# Substitutions in a nanobody directed at a Cytophagales A-type inclusion protein

The nanobody covers a mostly helical surface, with adjoining loops, on a Cytophagales protein annotated as a viral A-type inclusion protein. This surface mixes acidic side chains with exposed hydrophobic ones. All structures and effects on binding are computed estimates, untested by experiment.

Target sequence: MKYLTVMIVALMAAACSPKKQQTEEKPPADLKTQVMAVHDEVMPKMGELRTTQKELLAMADSSATDSVMAAKYQELATQIELANESMMDWMRKFNPNFEGSEEEVKAYLQDQLKGIKKVSDDMNNSLKAGREALED

Starting nanobody: DVQLQESGGGLVQAGGSLRLSCAASGSISSIISRGWWRQAPGKEREFVARITRKGRTYLADSVKGRFTISIDSAENTLALQMNRLKPEDTAVYYCFAFAEQTYWGQGTQVTVSS

This is the structural model for those sequences.
Amino acid sequence: MKYLTVMIVALMAAACSPKKQQTEEKPPADLKTQVMAVHDEVMPKMGELRTTQKELLAMADSSATDSVMAAKYQELATQIELANESMMDWMRKFNPNFEGSEEEVKAYLQDQLKGIKKVSDDMNNSLKAGREALED
Amino acid sequence: DVQLQESGGGLVQAGGSLRLSCAASGSISSIISRGWWRQAPGKEREFVARITRKGRTYLADSVKGRFTISIDSAENTLALQMNRLKPEDTAVYYCFAFAEQTYWGQGTQVTVSS
């Protein structure tokens, strides 16, 4: 009896922390703010992407570059172009004023966040690969 | 705000030599490559030479064996040694530095007379 009472009190004391040290509420930026944050982080790189693309194409056309390296520069320039086009396409299609139920708006913005993250990865990866090739 | 400035151009007879230099008015961080382009009257701009951050050099076929690209011991200047000059080398020579953007010089005239 005494041990059961002690055990019950101990369990009740442990149960007294269910609201928990971990705040159940995630105070995230709303989904639209998260989407725009990804977009705004990578947009300033458009100038670097364009400049790197021009340099790759210029070097691909030079007589100092053999045919194997010229093909590599051309492919990297194409990847930059595709990444830039994907950002332009995403911006054209994104509806910041999408209307619907609360659940429909949430689903739309989650899908858009996934999309802009892929665009961001493509822009960053193509920029990095292009610049690495030009410094070799 | 940073500007590149060429020097060392001028008039020289065929077979002669010139040394071009390119200096920056300030600091450019993270330069990936530096080099030279040239443009003759009525022609498209053409690549001459570049040196990469890793020290590799690339020269156009038309100047291989005659031109040498280097970074001077001052560490702040790019150089182009041009030997056995031909009238076909007559052009305005522009230096460039490729970093977060491409910086260009104003150009220096090289004239090779026969």
């Amino acid at each position: 009896m005494k041990y059961l009472t002690v055990m019950i009190v101990a369990l009740m004391a442990a149960a007294c922390s269910p609201k928990k040290q971990q705040t159940e509420e995630k105070p995230p930026a709303d989904l639209k703010t998260q989407v725009m944050a990804v977009h705004d982080e990578v947009m300033p790189k458009m100038g670097e992407l364009r400049t790197t693309q021009k340099e790759l194409l210029a070097m691909a056309d030079s007589s100092a570059t053999d045919s194997v390296m010229a093909a590599k520069y051309q492919e990297l320039a194409t990847q930059i172009e595709l990444a830039n086009e994907s950002m332009m396409d995403w911006m054209r299609k994104f509806n910041p004023n999408f209307e619907g139920s609360e659940e429909e708006v949430k689903a739309y913005l989650q899908d858009q966040l996934k999309g802009i993250k892929k665009v961001s990865d493509d822009m960053n990866n193509s920029l990095k690969a292009g610049r690495e090739a030009l410094e070799d | 705000d940073v500007q590149l400035q060429e020097s060392g151009g001028g008039l020289v007879q065929a077979g002669g030599s010139l040394r071009l230099s390119c200096a920056a008015s300030g600091s450019i961080s993270s330069i990936i490559s530096r080099g030279w382009w040239r443009q003759a009257p009525g022609k498209e701009r053409e690549f001459v030479a570049r040196i990469t951050r890793k020290g590799r050099t690339y020269l156009a076929d038309s100047v291989k064996g005659r031109f040498t690209i280097s970074i001077d011991s001052a560490e702040n200047t790019l150089a182009l040694q041009m030997n056995r000059l031909k009238p076909e080398d007559t052009a305005v020579y522009y230096c460039f530095a490729f970093a977060e953007q491409t910086y260009w010089g104003q150009g220096t005239q090289v004239t090779v007379s026969s």

Numbering is sequential along each chain and follows no antibody scheme. In the starting model, the binder's CDR2 meets target Y73, E135 and D136, while CDR1 and CDR3 lie against the stretches around target E55 and R131. Framework residues W37 and F47 cover target M59. Each candidate alters the baseline, the best design at that point.

## E100→M

Following E100→M, the binder is predicted to bind far less tightly. Its E100, in CDR3, only grazes target E48 and R131, yet methionine leaves no reliable docked model. A hydrophobic side chain may suit this charged edge poorly, though such light contacts do not explain so large a loss. The substitution is dropped.

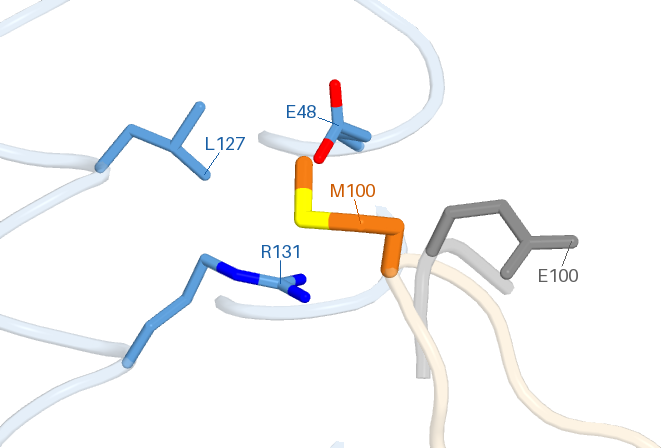
E100→M overlaid on the earlier pose near target E48, L127 and R131, with the old side chain gray, the new one orange and target residues blue. The close-ups each come from a single predicted structure, whose polar contacts are dashed; the text follows the consensus of the predictions, so the two can differ.

## L59→V

The binder with L59→V should bind more tightly than the baseline. Leucine and valine at this CDR2 position both just brush target A64, so the contacts do not account for the gain. V59 enters the baseline.

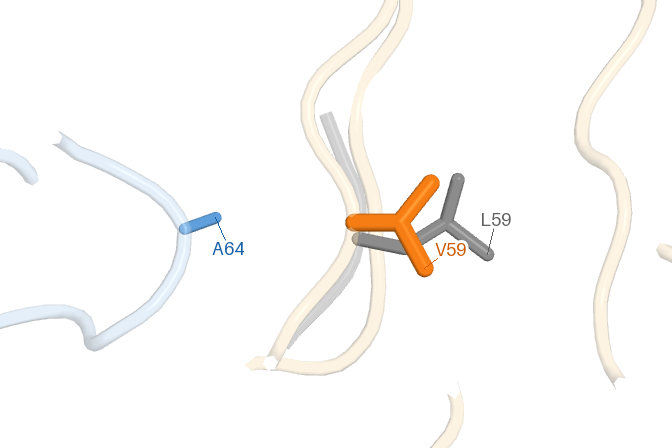
L59→V beside target A64.

## F96→Y

With F96→Y introduced, predicted affinity rises. The binder's F96, in CDR3, makes only marginal contact with target E55, whereas tyrosine hydrogen-bonds to it. The added hydroxyl probably supplies a donor for the carboxylate while the ring stays in place. Y96 is carried forward.

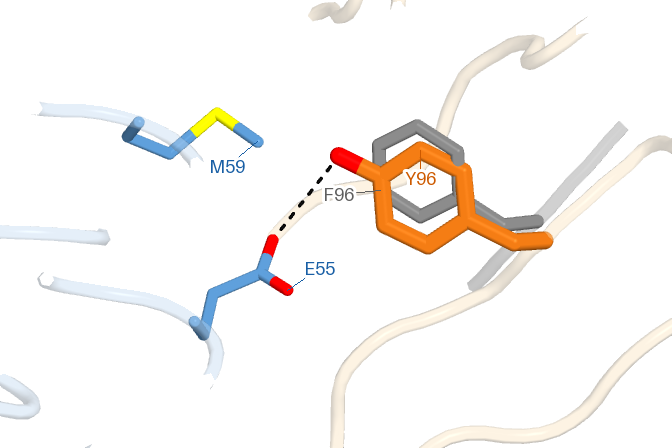
F96→Y with target E55 and M59.

## K54→Y/Y58→L

Swapping in K54→Y/Y58→L is expected to leave a much weaker binder. In the baseline CDR2, K54 rests on target E135 and forms a salt bridge with D136, and Y58 hydrogen-bonds to the D136 backbone. The candidate removes both the charge and the position-58 hydroxyl, and has no dependable binding pose. The pair is discarded, and this comparison alone cannot divide the loss between them.

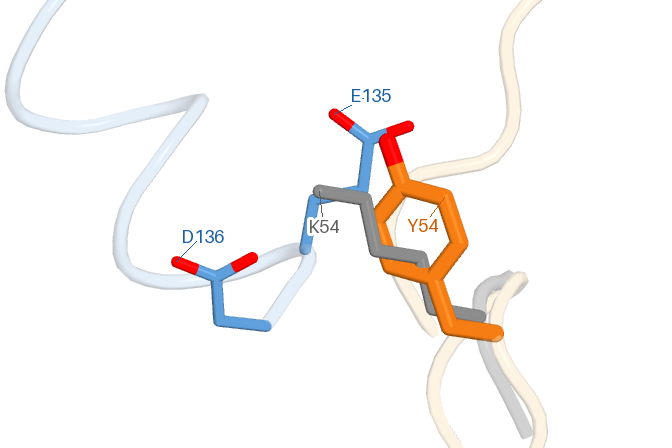
K54→Y overlaid on the earlier pose near target E135 and D136.

## Y96→E/F98→N

Y96→E/F98→N likely gives a far poorer binder than the baseline. In CDR3, Y96 bonds to target E55, and F98 lies against target T51, T52, E55 and L134. The candidate cannot be placed with confidence. Charge repulsion from E55 and the loss of aromatic packing could each contribute, and neither substitution is kept.

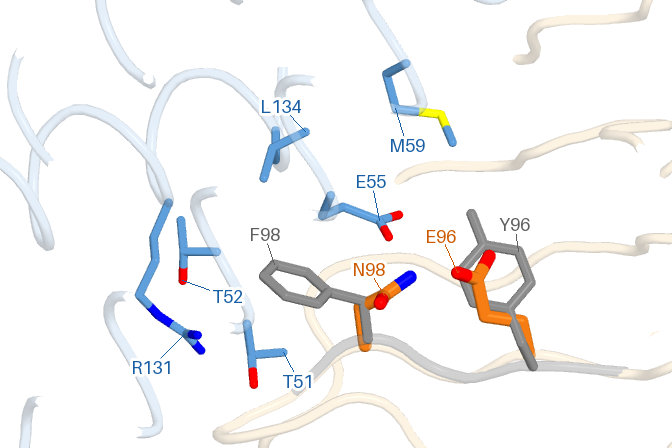
Y96→E/F98→N overlaid on the earlier pose near target T51, T52, E55, M59, R131 and L134.

## F98→S

The F98→S variant should bind far less tightly than the baseline. The phenyl ring bridges the target helix bearing T51, T52 and E55 and the one bearing L134. Serine is presumably too small and polar to fill that space, and no convincing complex forms. F98 stays.

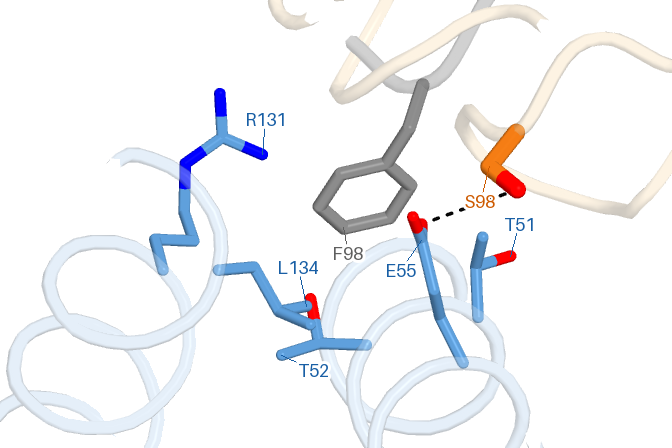
F98→S with target T51, T52, E55, R131 and L134.

## Y58→V

Following Y58→V, modeled binding is much weaker. Valine has neither the reach nor the hydroxyl to reproduce the tyrosine's hydrogen bond to the backbone of target D136, which may be why the binder's placement becomes uncertain. The baseline keeps Y58.

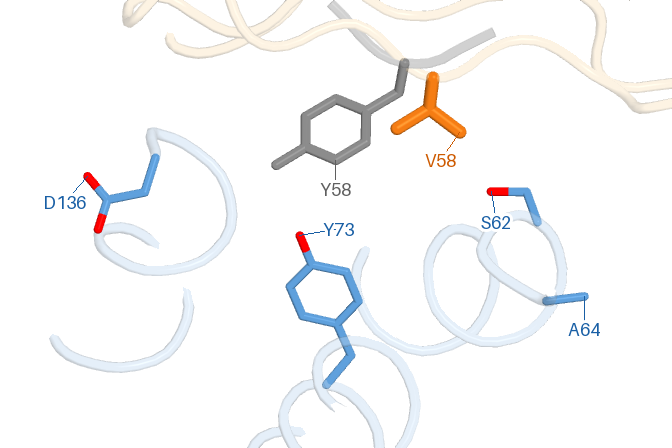
Y58→V with target S62, A64, Y73 and D136.

## R53→H

The binder with R53→H should bind about as well as the baseline. Arginine at this CDR2 position lies against target E135 and forms a salt bridge with it, while histidine keeps only the packing. That bridge appears dispensable, perhaps because neighboring binder residues also engage E135. With no gain, R53 remains.

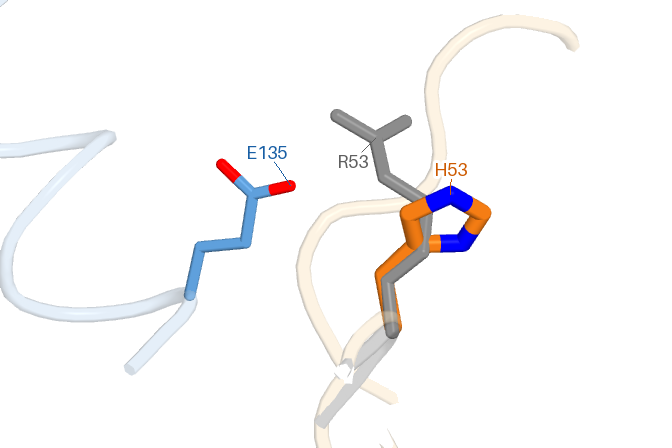
R53→H beside target E135.

## K54→L

With K54→L introduced, computed affinity falls sharply. Leucine cannot replace the lysine's salt bridge to target D136, and the model no longer settles on a credible pose. Together with the candidate carrying tyrosine here, this suggests that the acidic E135–D136 pair favors a positive charge at binder position 54. K54 is retained.

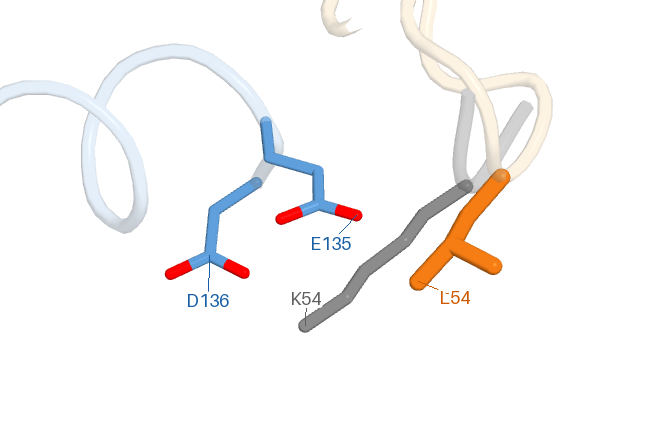
K54→L overlaid on the earlier pose near target E135 and D136.

## Y58→L

Swapping in Y58→L is predicted to leave a weaker binder. Leucine packs against target A64 but gives up the hydrogen bond to the D136 backbone. Other contacts also disappear: binder W37 with target M59, F47 with A64, and the bond from R50 to Y73. The tyrosine thus seems to help seat its neighbors, and it stays. The loss is smaller than with K54→Y/Y58→L, implying that K54→Y adds to the damage in that pair.

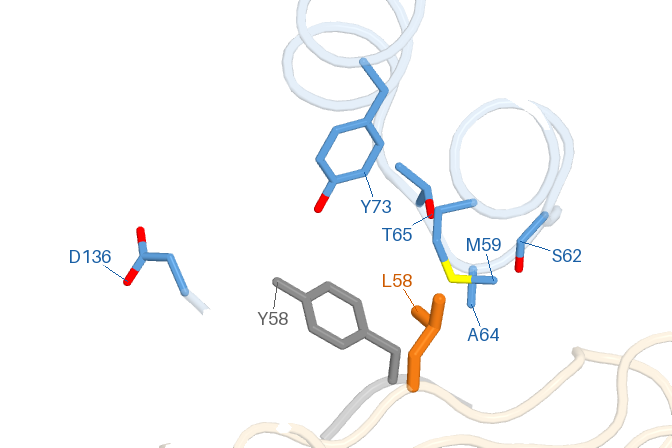
Y58→L with target M59, S62, A64, T65, Y73 and D136.

## S30→D/E100→S

S30→D/E100→S likely gives a better binder than the baseline. In CDR1, S30 only skims target R131, whereas D30 forms a hydrogen bond to it through the binder's backbone. Position 100 lies against target E48 both before and after, and binder K54 gains a salt bridge to E135. Placing an acid near R131 and removing one beside E48 could both improve charge matching, but their contributions are not separated. Both join the baseline.

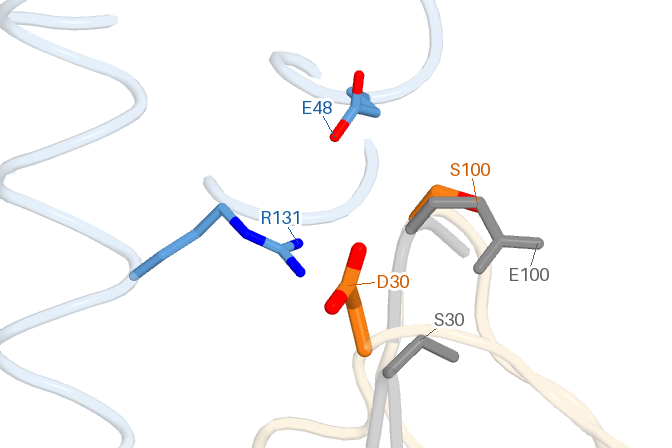
S30→D/E100→S with target E48 and R131.

## R50→Y/A99→E

The R50→Y/A99→E variant should bind much less tightly than the baseline. R50, in CDR2, rests on target M59 and hydrogen-bonds to Y73 and the L134 backbone. A99, in CDR3, bonds through its own backbone to target R131. The candidate has no trustworthy pose, so either site could be responsible, and the pair is set aside.

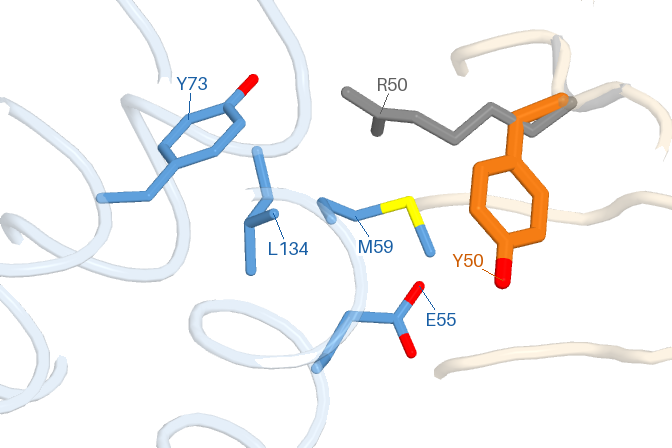
R50→Y overlaid on the earlier pose near target E55, M59, Y73 and L134.

## R50→Y

Following R50→Y alone, predicted binding is again far weaker, with no reliable placement. A rigid ring with one hydroxyl probably cannot match arginine's flexible stem and multiple donors, which link target M59, Y73 and L134. This substitution is enough to account for the preceding loss, leaving the effect of A99→E unknown. R50 stays.

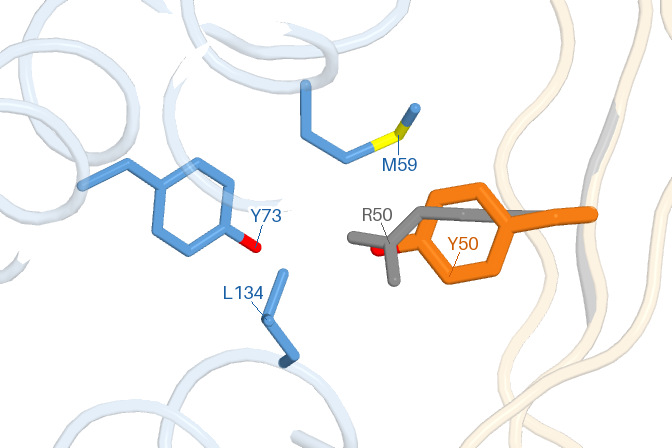
R50→Y overlaid on the earlier pose near target M59, Y73 and L134.

## Y58→R

The binder with Y58→R should bind far more weakly than the baseline. Arginine packs against target A64 and Y73 and hydrogen-bonds to T65 and Y73, but the bond to the D136 backbone is gone. Binder R50 also loses its bonds to Y73 and L134, and W37 leaves M59. The new contacts apparently come at the expense of more valuable ones, and Y58 is kept.

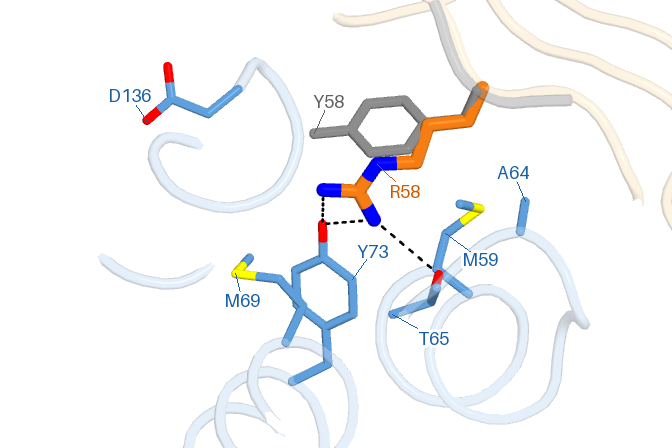
Y58→R with target M59, A64, T65, M69, Y73 and D136.

## R50→M/F98→L

With R50→M/F98→L introduced, estimated affinity drops steeply. The binder adopts a different pose, with M50 against target M88 and M91, and L98 against target M46. Losing the arginine's hydrogen bonds and the phenyl ring's packing between helices plausibly releases it from the original site, although neither effect is isolated. The baseline is unchanged.

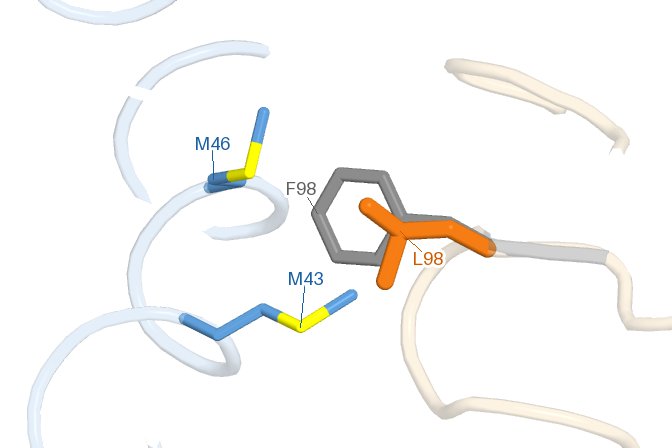
F98→L near target M43 and M46, with the old binder overlaid on the new pose.

## S100→N

Swapping in S100→N is expected to leave an equally good binder. Both side chains rest against target E48, consistent with this edge accepting small, neutral polar residues. S100 remains.

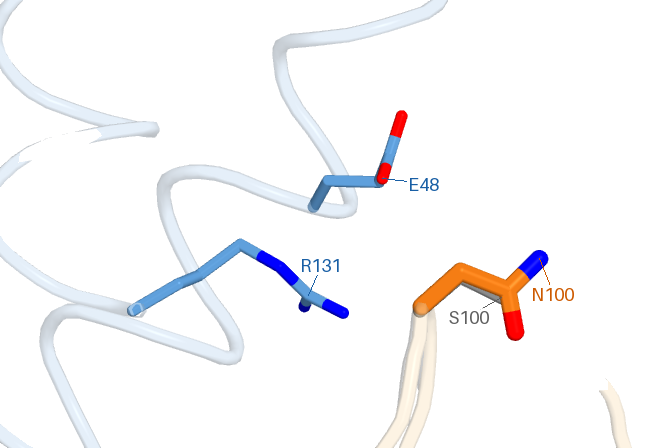
S100→N with target E48 and R131.

## V59→L

V59→L is likely on par with the baseline in binding. Either residue makes only glancing contact with target A64. This reversal does not mirror the earlier gain from valine, so that advantage is uncertain or depends on the surrounding sequence. V59 is retained.

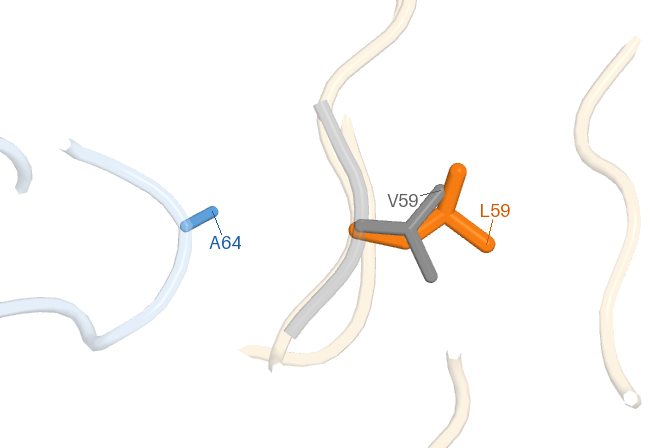
V59→L beside target A64.

## Y96→Q

The Y96→Q variant should bind far less tightly than the baseline. Glutamine could in principle donate a hydrogen bond to target E55, as tyrosine does, but no well-defined complex results. Since phenylalanine supports the pose without that bond, the aromatic ring itself seems important. Y96 stays.

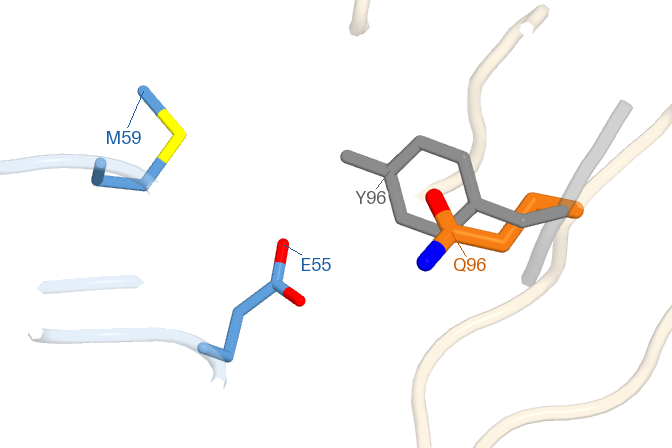
Y96→Q with target E55 and M59.

## The design with S30→D/L59→V/F96→Y/E100→S

The best design overall carries these four substitutions. It is predicted to bind far better than the starting nanobody, and its interface is modeled with confidence.

Final sequence: DVQLQESGGGLVQAGGSLRLSCAASGSISDIISRGWWRQAPGKEREFVARITRKGRTYVADSVKGRFTISIDSAENTLALQMNRLKPEDTAVYYCYAFASQTYWGQGTQVTVSS

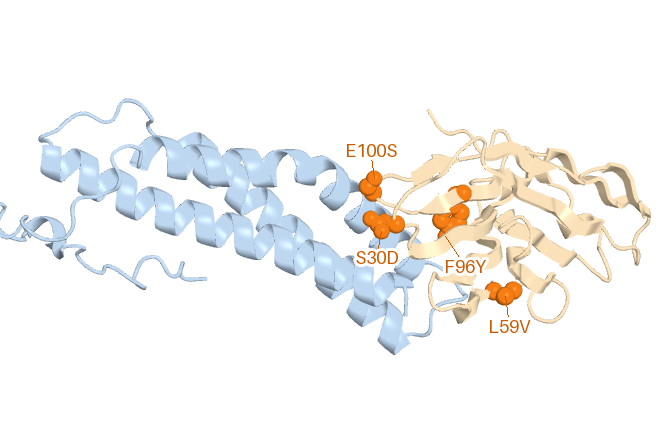
The final complex, with the target pale blue, the binder pale orange and side chains that differ from the start as orange spheres.

## What the predictions favor at this surface

The predictions favor aromatic residues in CDR3: phenylalanine at binder position 98, between target T51, T52, E55 and L134, and tyrosine at 96, bonding to E55. In CDR2 they favor R50 reaching target Y73 and the L134 backbone, K54 facing the acidic E135 and D136, and Y58 bonding to the D136 backbone. Binder I32, W37 and F47 provide further hydrophobic packing, although they are never varied.

The periphery appears more tolerant. Position 53 accepts arginine or histidine, and 59 accepts valine or leucine. Serine or asparagine suits position 100 beside target E48, and D30 near target R131 is favored in combination with S100.

The models argue against losing the rings at 96 and 98, the positive charge at 54, the arginine at 50 or the tyrosine at 58, and against methionine at 100. They also disfavor gaining local contacts at the cost of the hydrogen bonds that CDR2 makes to the target backbone.